Student: The target is an aminopeptidase from Paraburkholderia sacchari, possibly just one domain of it: MSVKMVRIKDFPQLRFIAWNRPGDDVLSDEDAFALYERNWRFVDQKALDGRERALIERLTNEVGHGHLHV

The starting binder is this nanobody: QVQLQESGGGLVQPGGSLRLSCAASGSTLSIYAVGWYRQDPGKGRELVALINSSGTTDYAGSVKGRFTISRDNAKNTVYLEMSSLKPEDTAVYYCNARKLVGPYGLEEFWGQGTQVTVSS

Predicted structure:
């Protein structure tokens, strides 16, 4: 029942890799996860803040079933 | 303040080639990720190629194998080499430079665009 909504501009690396989406756009968990997987080579992992790390971990578990295929 | 100027567009026959240039002034382009977008009238812009500051590239599926993005930091310029051009590649092509600034800022600049027309 909980609707998960991922606002692009709240997550710096997601915002950077969302080449075709405006920063105000709100993504489903599935779409956000797909962006991270598709563009992982452009993600600056050393610059991930705690909130974005938590998002990626949650998406990996809930959408990727424990797997981030990058 | 970065200013971007595209050039190299024009009219070309199907199967032809063009080289687009995106020259920057006001700051060094080497610290930005640069993308080429294209836009048909009445539609949104579509990313066709990108190159980050470290030189990693990616392409839209519709242009992969035909287009090549490159950067020449000494000339403060990014290029899009287009080959095997098709009528569906007809569009205004824009370059875009972006860089994260601070925890939530995005510095982003657009050029004015250059027309590419592929027609017999």
């Amino acid at each position: 029942m909980s609707v998960k909504m991922v606002r692009i501009k709240d997550f710096p690396q997601l915002r950077f890799i969302a080449w075709n989406r405006p920063g105000d756009d709100v993504l489903s968990d599935e779409d956000a996860f797909a962006l991270y997987e598709r563009n992982w080579r452009f993600v600056d992992q050393k610059a991930l803040d705690g909130r974005e790390r938590a998002l990626i971990e949650r998406l990996t578990n809930e959408v990727g079933h424990g797997h981030l295929h990058v | 303040q970065v200013q971007l100027q595209e050039s190299g567009g024009g009219l070309v026959q199907p199967g032809g080639s063009l080289r687009l240039s995106c020259a920057a002034s006001g700051s060094t382009l080497s610290i930005y990720a640069v993308g080429w977008y294209r836009q048909d009238p009445g539609k949104g812009r579509e990313l066709v190629a990108l190159i980050n500051s470290s030189g990693t590239t990616d392409y839209a599926g519709s242009v992969k194998g035909r287009f090549t993005i490159s950067r020449d930091n000494a000339k403060n310029t990014v290029y899009l080499e287009m080959s095997s051009l098709k009528p569906e590649d007809t569009a205004v092509y824009y370059c875009n430079a972006r860089k994260l600034v601070g925890p939530y800022g995005l510095e982003e600049f657009w050029g004015q665009g250059t027309q590419v027309t592929v027609s017999s």

Where do they meet?

Tutor: The structures and binding effects here are all model predictions, so experiments might show something different. Numbering is sequential along each chain, without an antibody scheme.

The site centres on the target's helical Arg15 and Phe16, the loop residue Trp19, and Arg41 and Phe42 in another helix. The binder's Ala33, Leu47 and Leu50 gather around Trp19, and its Tyr37 hydrogen-bonds to that residue's backbone. In CDR2, Asn52 and Thr56 rest on Phe42, while Asp58 forms salt bridges with target Arg38 and Arg41. In CDR3, Arg98 and Leu100 lie against Phe16, Leu106 against Arg15, and Tyr104 against target Asp10 and Pro12.

Student: Does a binder with Asn52Gln and Thr56Trp lose affinity for the target?

Tutor: No, it gains predicted affinity and becomes the best design so far. Both CDR2 positions keep their target partners: Gln52 touches Phe42, and Trp56 lies against Arg41 and Phe42. A broad indole probably covers an arginine and a phenyl ring better than threonine can, though neither change is tested alone.

The binder also shifts. Its Leu100 reaches target Gln13 and its Tyr104 meets Asp49, while Leu50 leaves Phe42, and backbone hydrogen bonds from Leu47 to target Asn20 and from Thr57 to Arg41 disappear.

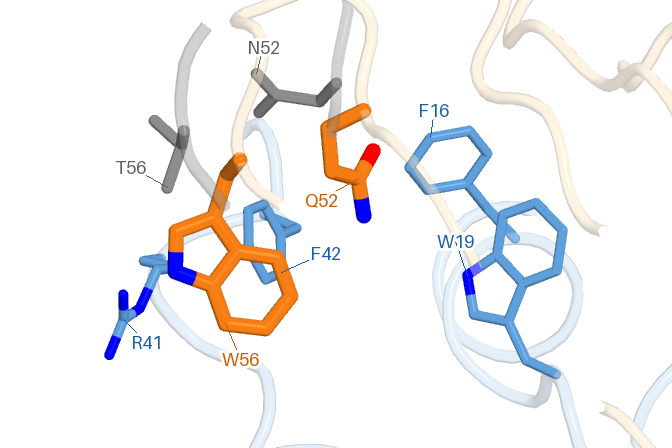
Asn52Gln and Thr56Trp, with old side chains in gray, new ones in orange, and target Phe16, Trp19, Arg41 and Phe42 in blue. Dashes in these pictures mark polar contacts in a single prediction; a bond that most other predictions lack is treated as absent in the text.

Student: Building on that, is a mutant with Trp56Tyr and Arg98Ile worth synthesizing for tighter binding?

Tutor: No, it is predicted to bind far worse, and it has no reliable placement on the target. In the best design so far, Arg98 lies along target Phe16 and Trp19 and hydrogen-bonds to the backbone of Arg15 and Phe16. An isoleucine side chain cannot make those bonds, but the smaller ring at 56 may share the blame.

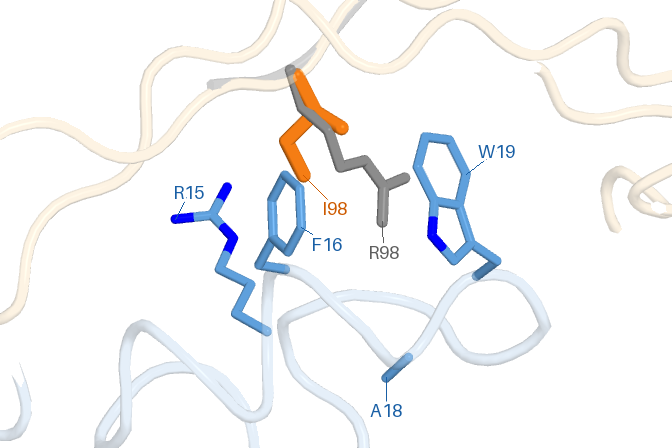
Arg98Ile, overlaid on the earlier pose beside target Arg15, Phe16 and Trp19.

Student: Is Glu108Lys an upgrade?

Tutor: No, a large predicted downgrade. Glu108 in CDR3 forms a salt bridge with target Arg15. Lysine would turn that attraction into repulsion, which may be why no dependable complex emerges.

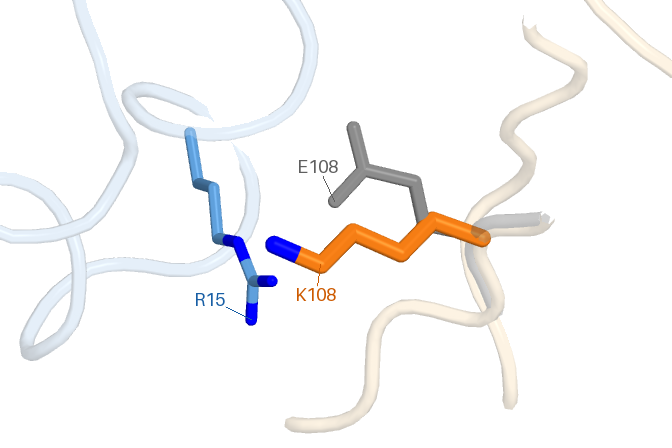
Glu108Lys, overlaid on the earlier pose beside target Arg15.

Student: Should Arg98Lys be avoided?

Tutor: Yes, predicted binding drops steeply, and the binder's position becomes uncertain. Lysine keeps the positive charge, so charge alone seems insufficient. It lacks arginine's flat guanidinium group, which can donate several hydrogen bonds to the target backbone while lying against aromatic rings.

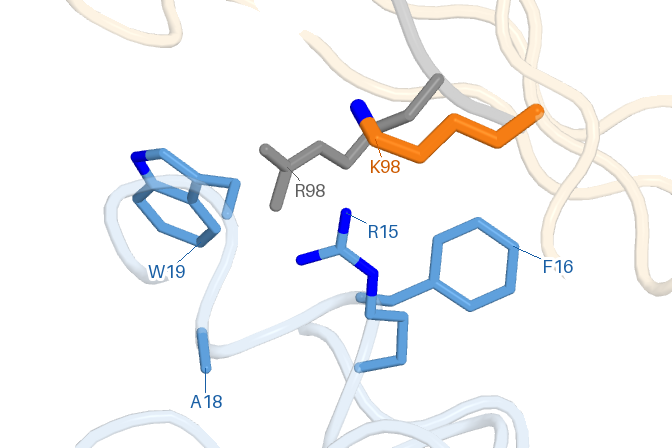
Arg98Lys with target Arg15, Phe16, Ala18 and Trp19.

Student: Does the mutant with Arg98Met and Leu100Pro lose affinity?

Tutor: Yes, the computed loss is large, with no convincing bound arrangement. Methionine offers length but cannot replace Arg98's hydrogen bonds. Leu100 covers target Pro12, Gln13 and Phe16, and proline would shorten that reach and constrain CDR3. Either change could be responsible.

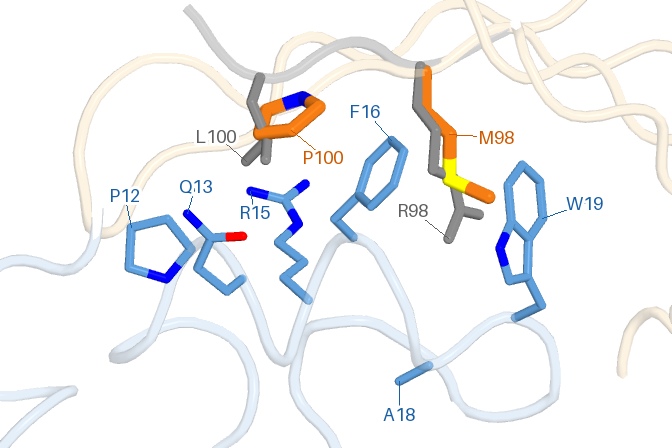
Arg98Met and Leu100Pro, overlaid on the earlier pose near target Pro12, Gln13, Phe16 and Trp19.

Student: Would Trp56Tyr with Leu106Trp be worth making?

Tutor: No, it is expected to bind far worse, and its contacts cannot be trusted. Leu106 in CDR3 sits against target Arg15 and Phe16, where tryptophan may be too bulky. Tyrosine at 56 also offers less surface to Arg41 and Phe42, and the two effects cannot be separated.

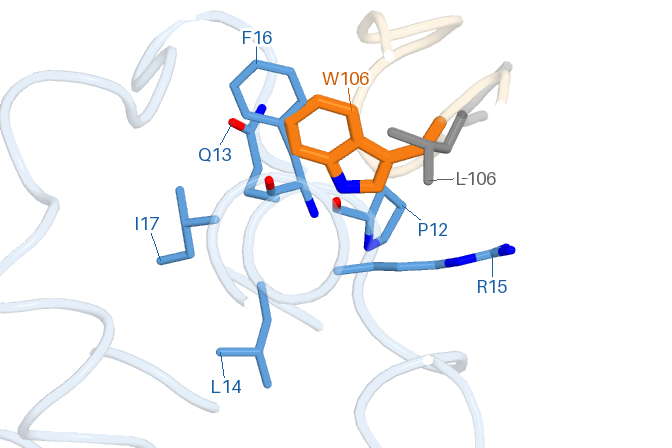
Leu106Trp, overlaid on the earlier pose along target Pro12 through Ile17.

Student: Is Arg98Gln an improvement?

Tutor: No, it is a major step down in predicted binding, without a settled pose. Glutamine can donate hydrogen bonds, but it is shorter and neutral. It probably cannot both reach the target backbone and cover Phe16 and Trp19 as arginine does.

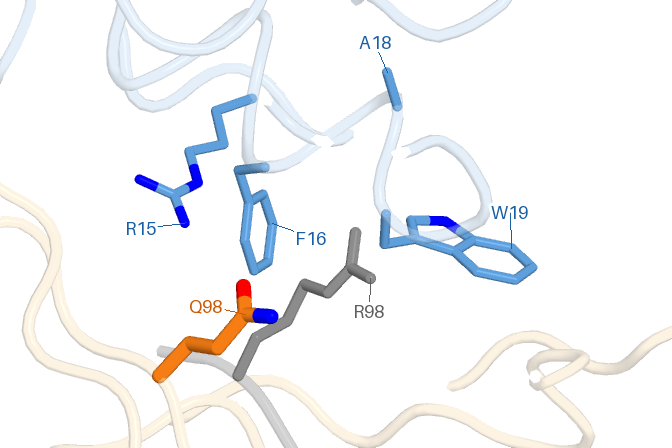
Arg98Gln with target Arg15, Phe16, Ala18 and Trp19.

Student: Should I steer clear of Val34Ile with Leu100Phe?

Tutor: Yes, modelled binding falls sharply, and no clear docking remains. Val34 in CDR1 only grazes target Trp19, so isoleucine might act through the nanobody's own packing. At 100, a rigid ring may fit against target Pro12, Gln13 and Phe16 less well than leucine. Neither explanation is isolated.

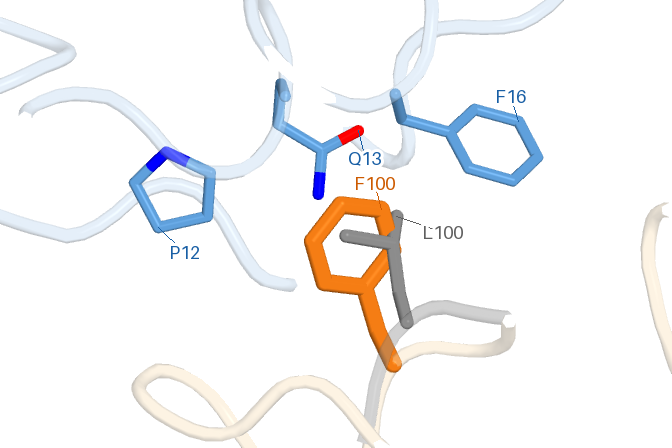
Leu100Phe with target Pro12, Gln13 and Phe16.

Student: Does Leu100Gly cost affinity?

Tutor: Yes, a great deal of predicted affinity, and the binder cannot be placed with confidence. Glycine removes the side chain covering target Pro12, Gln13 and Phe16 and may loosen the loop. As a lone change, it suggests that Leu100 matters in its own right.

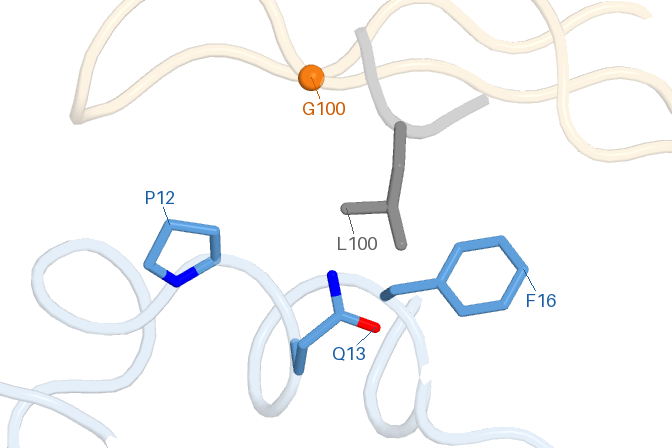
Leu100Gly with target Pro12, Gln13 and Phe16.

Student: If I want tighter binding, is Val34Ile with Tyr104Leu worth synthesizing?

Tutor: No, the prediction is far weaker binding, with no trustworthy pose. Tyr104 in CDR3 rests against target Asp49, and leucine would offer that charged residue a purely nonpolar neighbour. But Val34Ile, at the fringe of target Trp19, is present again, so the cause stays open.

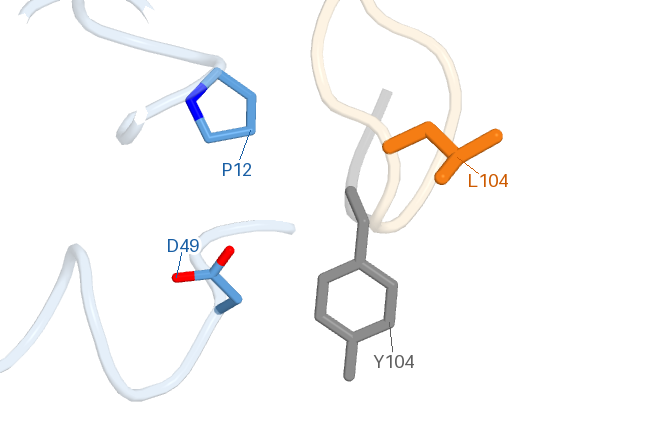
Tyr104Leu, overlaid on the earlier pose near target Pro12 and Asp49.

Student: Is Gln52Ile with Pro103Tyr an upgrade?

Tutor: No, a severe computed downgrade that leaves the binding geometry unresolved. Isoleucine puts a branched, nonpolar group where Gln52 meets target Phe42. Pro103 only brushes target Ala47 and Asp49, but its ring may help shape CDR3. Either change could disturb the fit.

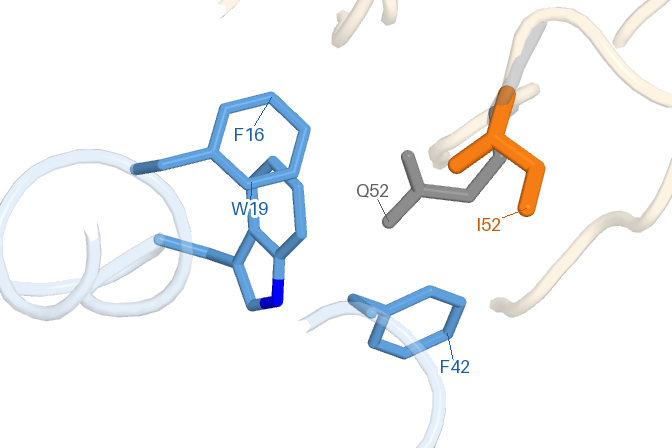
Gln52Ile with target Phe16, Trp19 and Phe42.

Student: Should Tyr104Gly be avoided?

Tutor: No, it greatly boosts predicted binding, and it joins Gln52 and Trp56 in the best design so far. The tyrosine's contact with target Asp49 gives way to a hydrogen bond between the backbones of Gly104 and target Ala47. Glycine's small size and flexibility plausibly let the two main chains approach. The gain comes even though binder Leu100 loses target Pro12 and binder Arg98 now sits near the similarly charged Arg15.

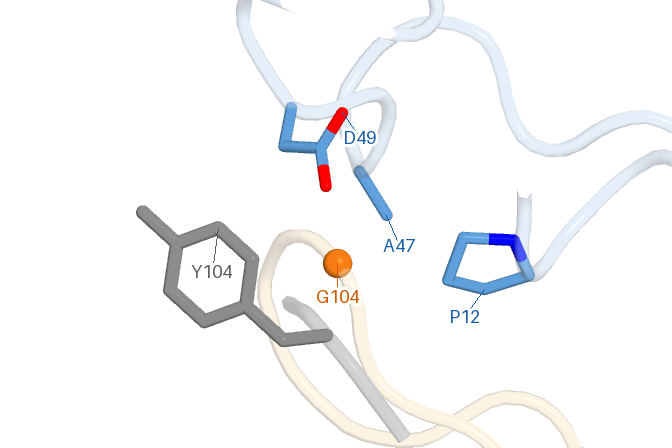
Tyr104Gly with target Pro12, Ala47 and Asp49.

Student: Does adding Arg98His to that design lose affinity?

Tutor: Yes, the predicted loss is large, and no credible complex is found. Here Arg98 still bonds to the backbone of target Arg15 and lies against Phe16 and Trp19. Mostly neutral histidine might ease the repulsion from Arg15, but it is probably too short to preserve those contacts.

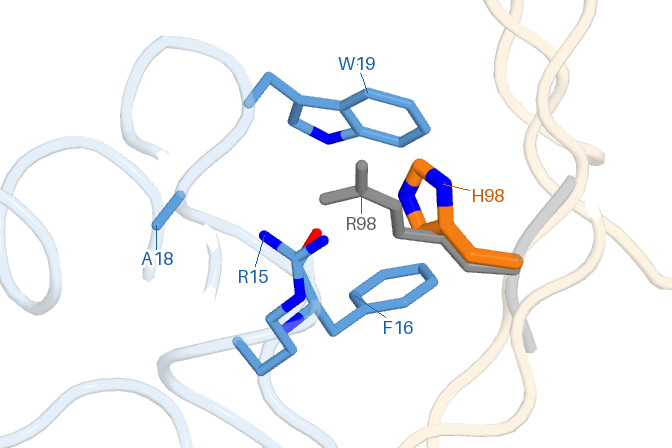
Arg98His, overlaid on the earlier pose beside target Arg15, Phe16 and Trp19.

Student: Is the mutant with Gln52Leu and Leu106Tyr worth making?

Tutor: No, it is expected to bind much worse. Leu52 keeps target Phe42 and adds Trp19, while Tyr106 meets Arg15 and Phe16 as leucine does. Binder Arg98 is no longer close to the charge of Arg15, but Tyr37 stops packing against target Trp19, and Trp56 loses Arg41. Those losses may outweigh the gains, though neither change can be singled out.

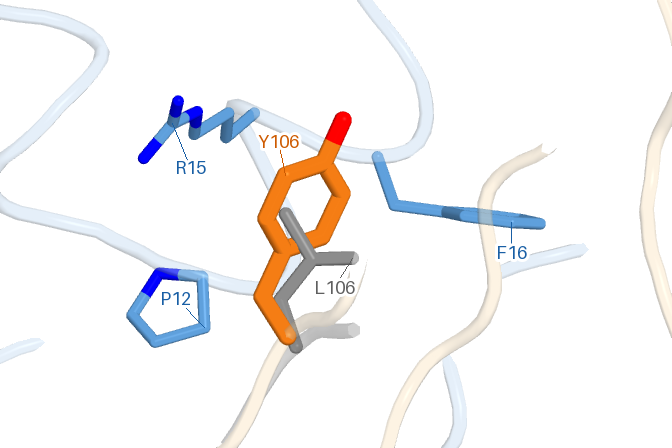
Leu106Tyr with target Pro12, Arg15 and Phe16.

Student: Is Gln52Lys a step up?

Tutor: No, a long step down in predicted binding. Lys52 also keeps target Phe42 and reaches Trp19, and again binder Trp56 loses Arg41. The shared loss suggests that replacing Gln52 can unsettle its CDR2 neighbour, and that an extra contact need not mean a better fit.

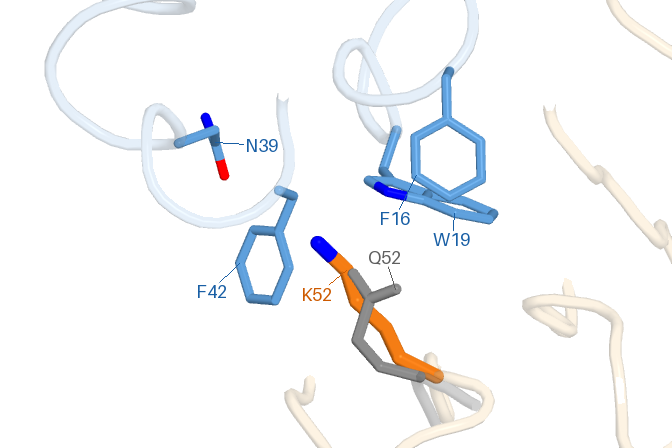
Gln52Lys with target Phe16, Trp19, Asn39 and Phe42.

Student: Should I avoid Gly104Phe?

Tutor: Yes, computed binding drops heavily. The backbone bond to target Ala47 disappears, and the new ring merely skims Pro12. Binder Leu47 regains its backbone bond to target Asn20, and Arg98 escapes the nearby charge of Arg15, but these evidently do not compensate. This fits the idea that position 104 serves best through its main chain.

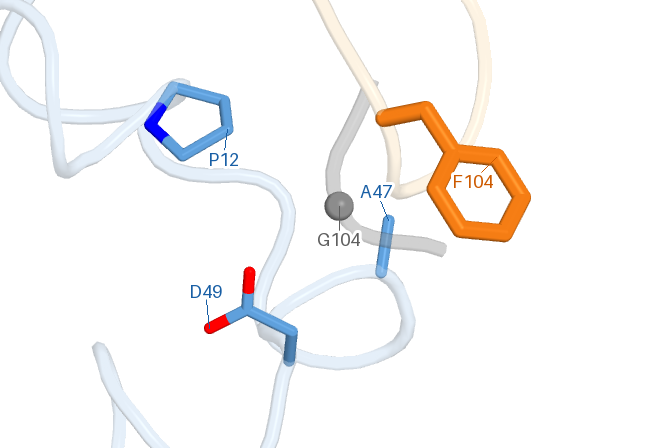
Gly104Phe with target Pro12, Ala47 and Asp49.

Student: Which design comes out best overall?

Tutor: The one with Asn52Gln, Thr56Trp and Tyr104Gly. It is predicted to bind far better than the starting nanobody, with moderate confidence in the modelled interface. Its sequence is: QVQLQESGGGLVQPGGSLRLSCAASGSTLSIYAVGWYRQDPGKGRELVALIQSSGWTDYAGSVKGRFTISRDNAKNTVYLEMSSLKPEDTAVYYCNARKLVGPGGLEEFWGQGTQVTVSS

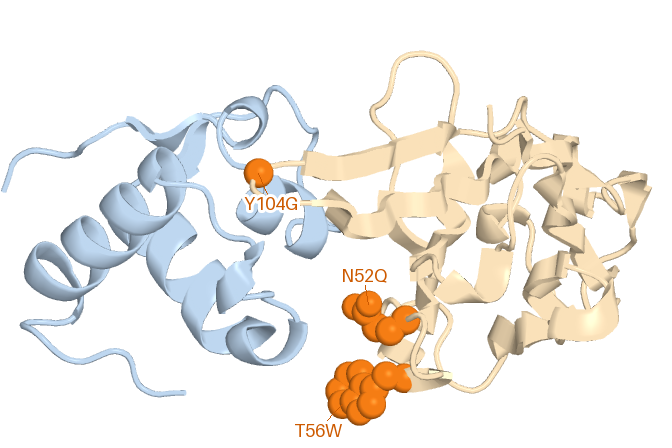
The final complex, with the target pale blue, the binder pale orange, and side chains that differ from the start as orange spheres.

Student: What does this target want from a binder?

Tutor: The predictions favor close cover of the target's Phe16 and Trp19, supplied by binder Ala33, Tyr37, Leu47 and Leu50 together with CDR3. They favor arginine at 98, which combines that packing with hydrogen bonding to the target backbone; lysine, glutamine and histidine each fall far short. Leucine is preferred at 100 and apparently at 106, although 106 is only changed in pairs. Glutamate at 108 answers target Arg15, and glycine at 104 lets the backbone bond to Ala47. In CDR2, the favored pair is glutamine at 52 and a broad tryptophan at 56, together covering target Phe42 and Arg41.

They argue against replacing Arg98, reversing the charge at 108, stripping the side chain from 100, putting a ring at 104, or making changes that pull Trp56 away from target Arg41.